Biochemist: The target is a DUF2442 domain-containing protein from Methylobacterium: MDEEDYALATARGQARANEPRAVGARYLSVPDTLVVTLSTGMELHVPVARIEGLAQAAAEDLHEIEVSPAGTGLHFPRLDADVYVPGLLAGITGSARWMARLPAAQAPAA

The starting minibinder is: PPPTIVPITVDRRDVESLRIRRYEGHVSIVVGGYVIEVHERDADKFFQPKIDARIASIEDLPGGRARVRIALPPGRYDVRIYPLR

Here is the predicted structure of the unmutated complex.
């Protein structure tokens, strides 16, 4: 990568570095939820049943979570599974095939 | 098809601590207090095989630098660099 390629890559990284990224993650067995702590100070709560690769996992396998160096990925070592954090922020919790099979988000009960 | 090569230039002293972490749809290269993320363009980032990235070569450069060539599966990639802290 020459000097110009480096500058361009750095500019792209800086632009995306201002987007929310994971700084931590944990699993709550009740209510079966992945909780992602974001660089904004906010938390993202995602029901595990909606997440491809995790939805049928044993709870014991969901507690060990590694956040990738830049906070764009979560790795579950016991499952050898990854979750893409920008996807979660956009409401995407699996492949297009998986998303097509998910129930629609529920409206509050009337 | 031949592997896609991503060259990076680093301080020679940082080569020993260079780490490659392989994920679905991207690779993180941690070196010298920063992270180089290499993202497969247009890849589905869920439930895919991890990108098989390897160091293909290391070349000494003037000024105490080194060029590290990372071999990736054939494809199109976007490169992003972040400070580690």
């Amino acid at each position: 990568m020459d000097e110009e390629d480096y500058a361009l890559a750095t500019a792209r990284g800086q632009a995306r570095a201002n987007e929310p990224r994971a700084v931590g993650a944990r699993y709550l067995s009740v209510p079966d939820t992945l909780v992602v702590t974001l660089s904004t100070g906010m938390e993202l709560h995602v029901p595990v049943a909606r997440i491809e690769g995790l939805a049928q996992a044993a709870a014991e396998d969901l507690h060990e979570i590694e956040v990738s160096p830049a906070g764009t990925g979560l790795h579950f070592p016991r499952l050898d599974a990854d979750v893409y954090v920008p996807g979660l922020l956009a409401g995407i919790t699996g492949s297009a095939r998986w998303m097509a099979r998910l129930p629609a988000a529920q409206a509050p009960a009337a | 098809p031949p592997p896609t090569i991503v060259p990076i230039t680093v301080d020679r002293r940082d080569v020993e601590s260079l780490r490659i972490r392989r994920y679905e749809g991207h690779v993180s290269i941690v070196v010298g207090g920063y992270v180089i993320e290499v993202h497969e363009r247009d890849a589905d980032k869920f439930f895919q095989p991890k990108i098989d990235a390897r160091i293909a070569s290391i070349e000494d450069l003037p000024g105490g630098r080194a060029r590290v060539r990372i071999a990736l599966p054939p494809g199109r990639y976007d490169v992003r660099i972040y400070p580690l802290r």

Where do they meet?

Structural biologist: The binder's sheet covers the target's Pro69 loop and first helix, while its loops reach target Asp82, Tyr84 and Ile92 to Ser95. All structures and binding outcomes here are computed predictions, not measurements.

Biochemist: What does H26F do? The binder's His26, in strand 3, only grazes target Thr72.

Structural biologist: It gives a better predicted binder and becomes the parent sequence. Phe26 packs against target Thr72 and Tyr84, probably because a larger, nonpolar ring covers them more fully.

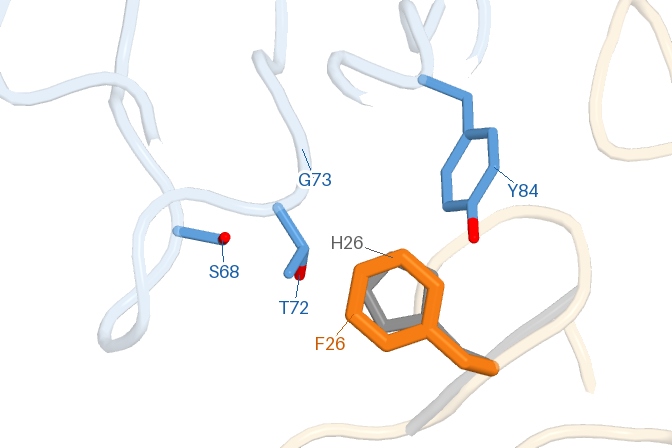
H26F near target Thr72 and Tyr84, with the old side chain gray, the new one orange and target residues blue. Here and below, any dashes link polar atoms that lie close in one sampled model; only those that persist from model to model count as bonds in the text.

Biochemist: And Y23R? Tyr23, in strand 2, rests on target Ser68 and Asp82.

Structural biologist: Binding is less likely, by the model. Arg23 forms a salt bridge with Asp82, but binder Glu24 loses its backbone hydrogen bond to that residue. An exposed charge pair apparently cannot replace the ring's packing.

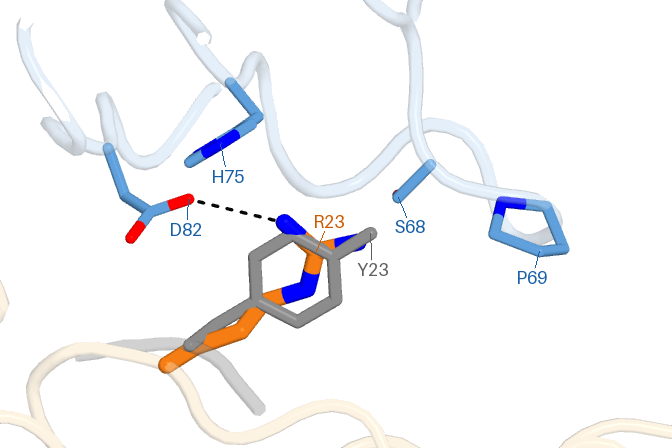
Y23R beside target Ser68, Pro69, His75 and Asp82.

Biochemist: I8V shortens a strand 1 residue that brushes target Tyr6. Does that matter?

Structural biologist: Predicted binding is about the same, so Ile8 stays. Valine makes no lasting contact, and binder Thr9 loses a hydrogen bond to Tyr6, suggesting that this edge contributes little.

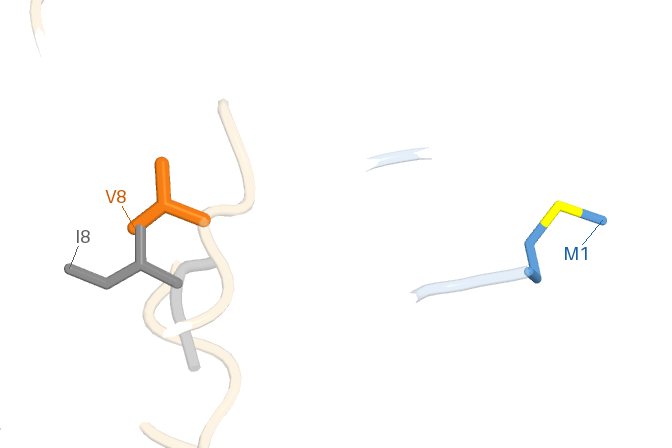
I8V near target Met1.

Biochemist: What about R85K, at the binder's C-terminus, where arginine has no stable target contact?

Structural biologist: The prediction hardly moves, and the parent sequence stands. Lysine keeps the charge and finds no steady partner either.

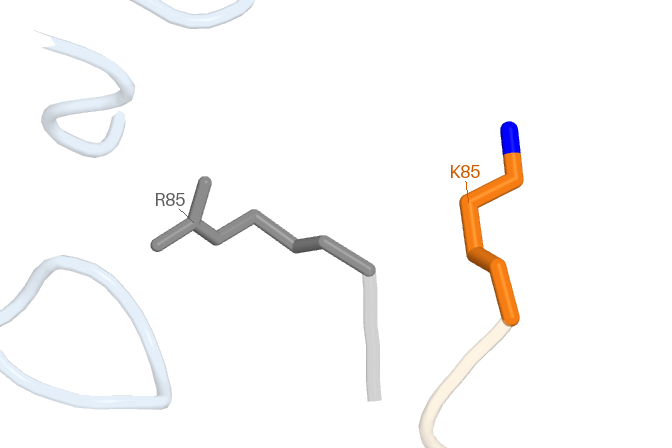
R85K, with the old binder laid onto the new pose and no target residue close enough to draw.

Biochemist: K45W puts a large ring in a loop where lysine lies against target Tyr84.

Structural biologist: The result is an equally likely binder, by the model, and Lys45 is kept. Tryptophan meets the same tyrosine, so its extra surface seems to go unused.

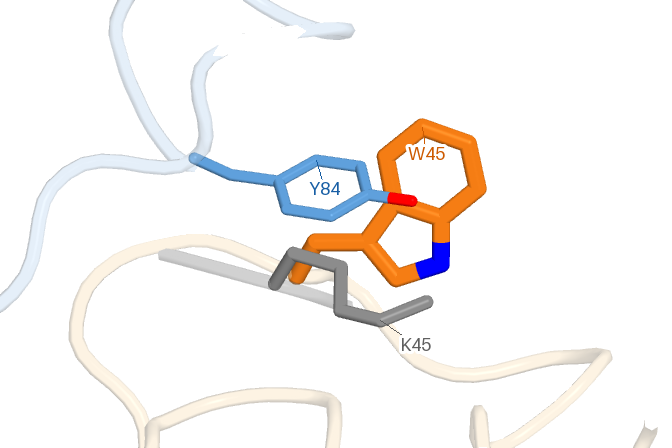
K45W beside target Tyr84.

Biochemist: How does E24H fare? Glu24, in a loop, packs against target Asp82 and hydrogen-bonds with it, though both are negative.

Structural biologist: This variant is more likely to bind, by the model, and is the new parent sequence. His24 retains the packing and its backbone hydrogen bond, while binder Tyr23 reaches target His75. Relief of charge repulsion is the likely reason, even though binder Phe26 loses its packing.

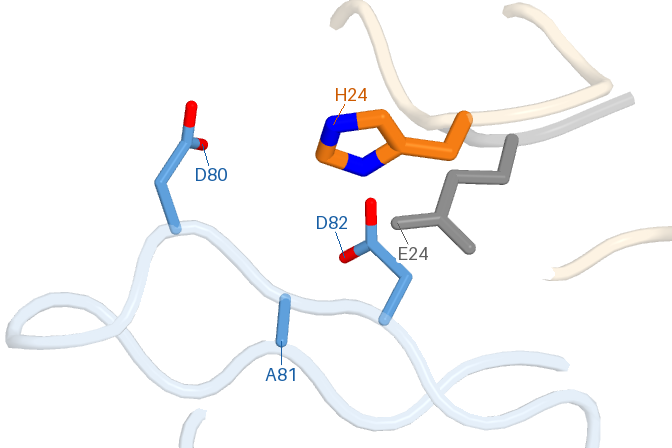
E24H beside target Asp80, Ala81 and Asp82.

Biochemist: Then R85Y. In this parent sequence, Arg85 hydrogen-bonds to the backbone of target Val67 and Ser68 and packs along that stretch to Ala70.

Structural biologist: It is neither a better nor a poorer predicted binder, so arginine remains. Tyr85 merely skims target Arg21. The terminus is probably mobile, which would make its contacts easy to give up.

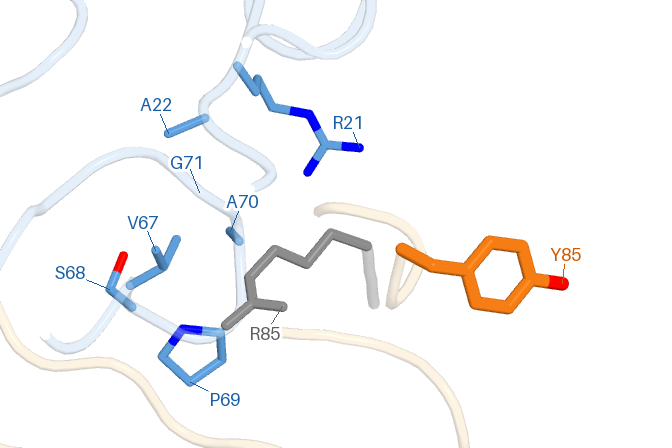
R85Y near target Arg21 and Val67 to Gly71.

Biochemist: I81K brings a charge into strand 7, where isoleucine sits on Tyr6, Ala9 and Thr10 of the target's first helix.

Structural biologist: The model finds binding about as likely, and the mutation is not kept. Lys81 only just reaches target Gln14 and Ala17. New contacts from binder strand 1 to target Met1 and Tyr6 may offset the lost packing.

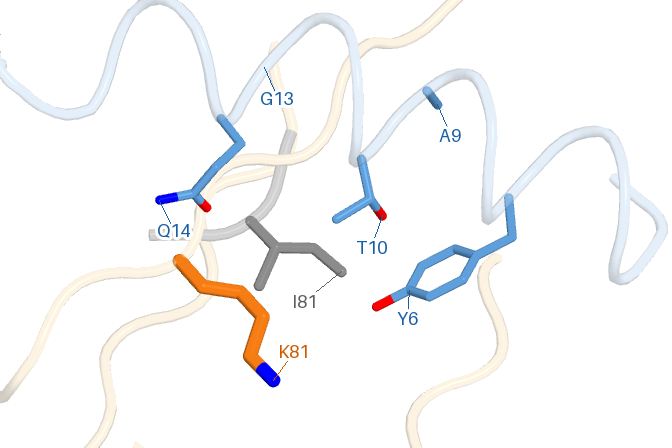
I81K along target Tyr6, Ala9, Thr10, Gly13 and Gln14.

Biochemist: What happens with H24L? Histidine has both packing and a backbone hydrogen bond with target Asp82.

Structural biologist: That yields a poorer predicted binder. Leu24 still touches Asp82, but the hydrogen bond goes, along with several of binder Tyr23's contacts. A bulky, branched side chain may push the loop out of position.

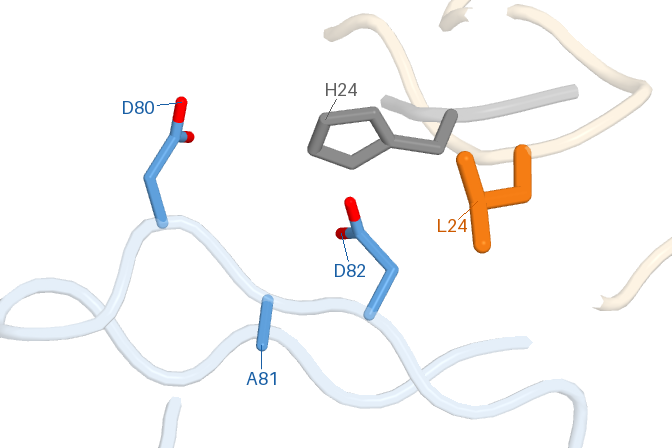
H24L beside target Asp80, Ala81 and Asp82.

Biochemist: And Y23N? Tyr23 now spans target Ser68, Pro69, His75 and Asp82.

Structural biologist: By the model, it is less likely to bind. Asn23 makes only glancing contact with Asp82 and seems too short to cover the patch.

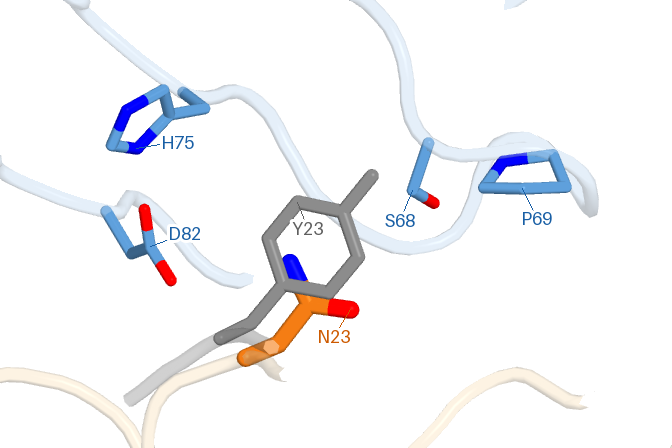
Y23N facing target Ser68, Pro69, His75 and Asp82.

Biochemist: S28L enlarges a strand 3 serine that lies against target Pro69.

Structural biologist: The leucine version is a poorer predicted binder. Leu28 still meets Pro69, but binder Tyr23 loses Pro69 and His75. The added bulk probably crowds out the neighboring ring.

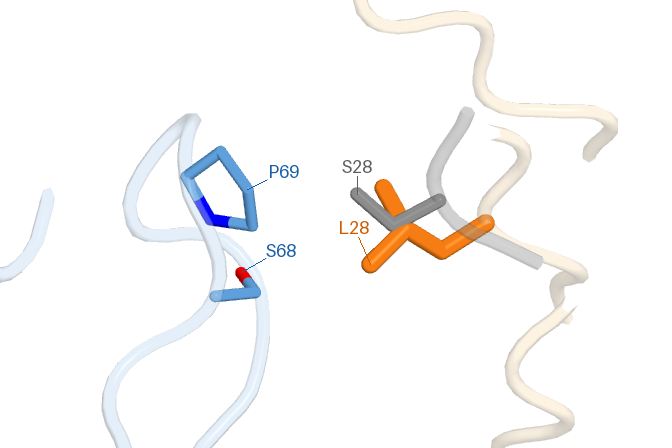
S28L beside target Ser68 and Pro69.

Biochemist: What of Y23T, replacing the tyrosine over that same patch from target Ser68 to Asp82?

Structural biologist: It makes binding less likely, by the model. Thr23 scarcely reaches Asp82. Threonine suits a strand and keeps a hydroxyl, so the ring's broad face is probably what is missed, as with arginine and asparagine.

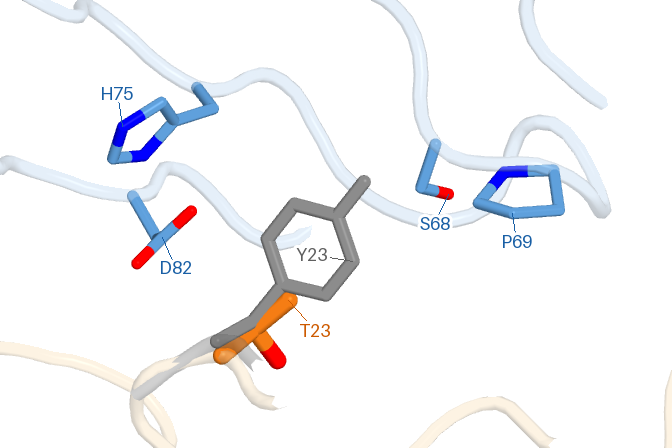
Y23T facing target Ser68, Pro69, His75 and Asp82.

Biochemist: F46S changes a loop phenylalanine that rests on target Thr93 and Gly94.

Structural biologist: A poorer predicted binder results. Ser46 leaves both and only brushes target Asp82. Glycine leaves the backbone open for a flat ring to lie on, and serine likely cannot fill that space.

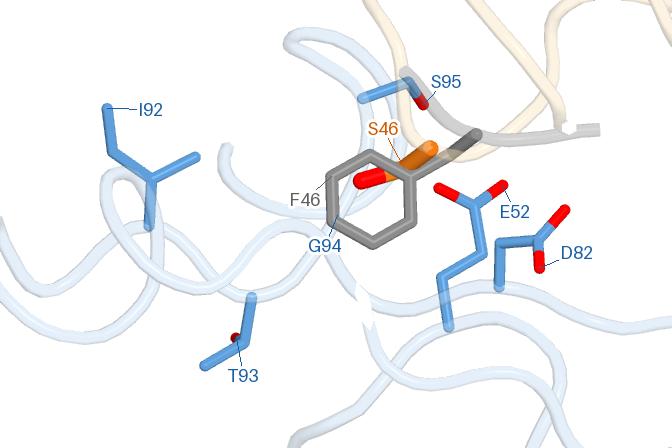
F46S near target Glu52, Asp82 and Ile92 to Ser95.

Biochemist: Does R67Q register? Arg67, in strand 6, has just a faint contact with target Met1.

Structural biologist: Predicted binding is essentially unchanged, and Arg67 stays. Glutamine grazes target Met1 and Asp2, so the position looks peripheral.

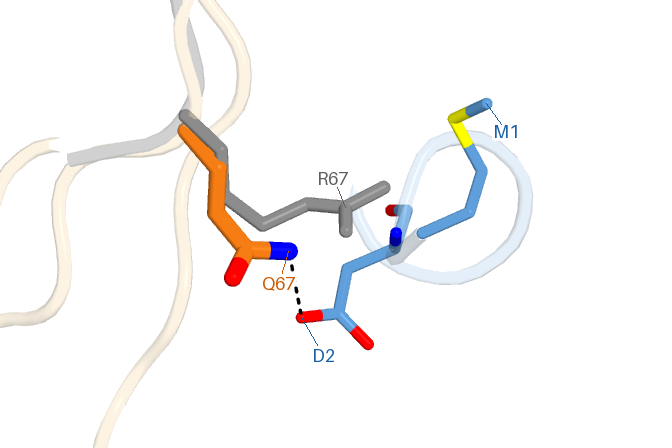
R67Q near target Met1 and Asp2.

Biochemist: And K45R, at the lysine against target Tyr84?

Structural biologist: It comes out level with the parent sequence in the model and is set aside. Arginine packs on Tyr84 as lysine and tryptophan do, suggesting that various large side chains serve here.

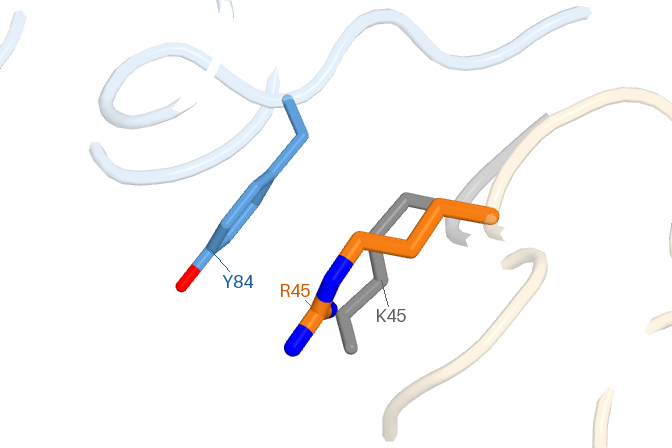
K45R beside target Tyr84.

Biochemist: H24A trims the histidine that packs on target Asp82 and bonds to it through the backbone.

Structural biologist: This is a far better predicted binder, and it becomes the parent sequence. Ala24 preserves both interactions. Binder Phe26 regains target Tyr84, and binder Phe46 gains Tyr84 and Leu88. Alanine plausibly lets the loop settle closer, without glutamate's charge or the bulk of histidine and leucine.

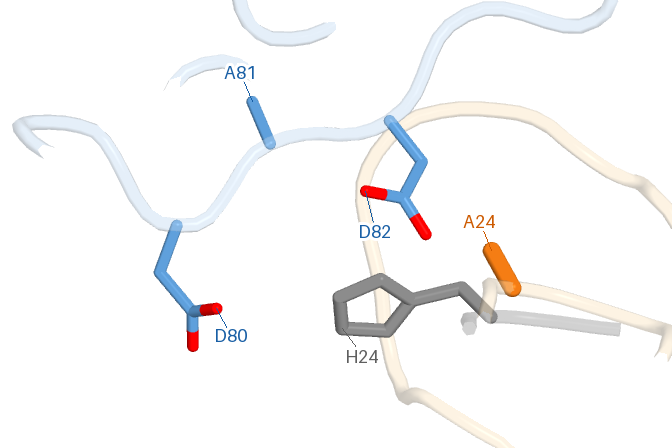
H24A beside target Asp80, Ala81 and Asp82.

Biochemist: What about D44E, lengthening a loop aspartate that touches target Ser95?

Structural biologist: That variant is less likely to bind, by the model, so Asp44 stays. Glu44 keeps the Ser95 contact and adds a hydrogen bond to the backbone of target Ala96. These contacts do not explain the drop.

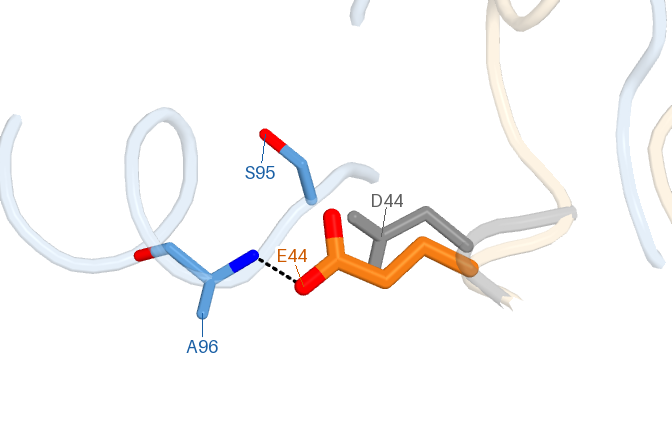
D44E beside target Ser95 and Ala96.

Biochemist: Which design comes out on top?

Structural biologist: The one carrying E24A/H26F, a far better predicted binder than the start, with a confidently modelled interface: PPPTIVPITVDRRDVESLRIRRYAGFVSIVVGGYVIEVHERDADKFFQPKIDARIASIEDLPGGRARVRIALPPGRYDVRIYPLR

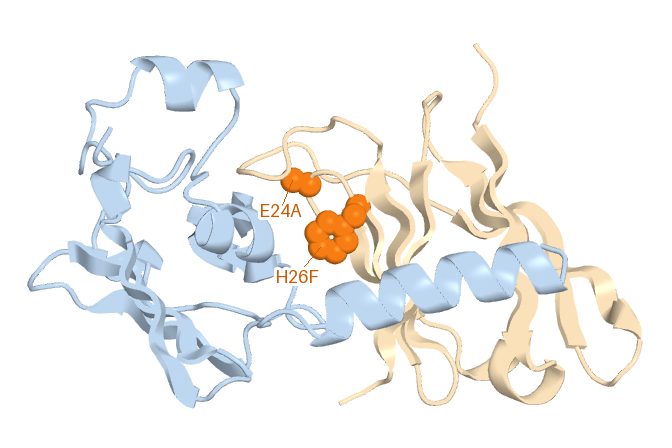
The final complex, with the target pale blue, the binder pale orange and the side chains that differ from the start as orange spheres.

Biochemist: So what does this target want from a binder?

Structural biologist: The predictions favor aromatic rings at three binder positions: Tyr23 over target Ser68, Pro69 and Asp82; Phe26 against target Tyr84; and Phe46 among target Val83, Tyr84, Leu88 and Ile92 to Gly94. Between them, small residues do best: alanine at 24, with its backbone bonded to target Asp82, and serine at 28, beside target Pro69.

Salt bridges from binder Arg21 to target Glu66 and from binder Lys50 to target Asp80 and Asp82 also appear, though no step tests them. Binder positions 8, 45, 67, 81 and 85 tolerate the substitutions tried. The predictions argue against losing the ring at 23 or 46, an acid or leucine at 24, leucine at 28, and lengthening Asp44 to glutamate.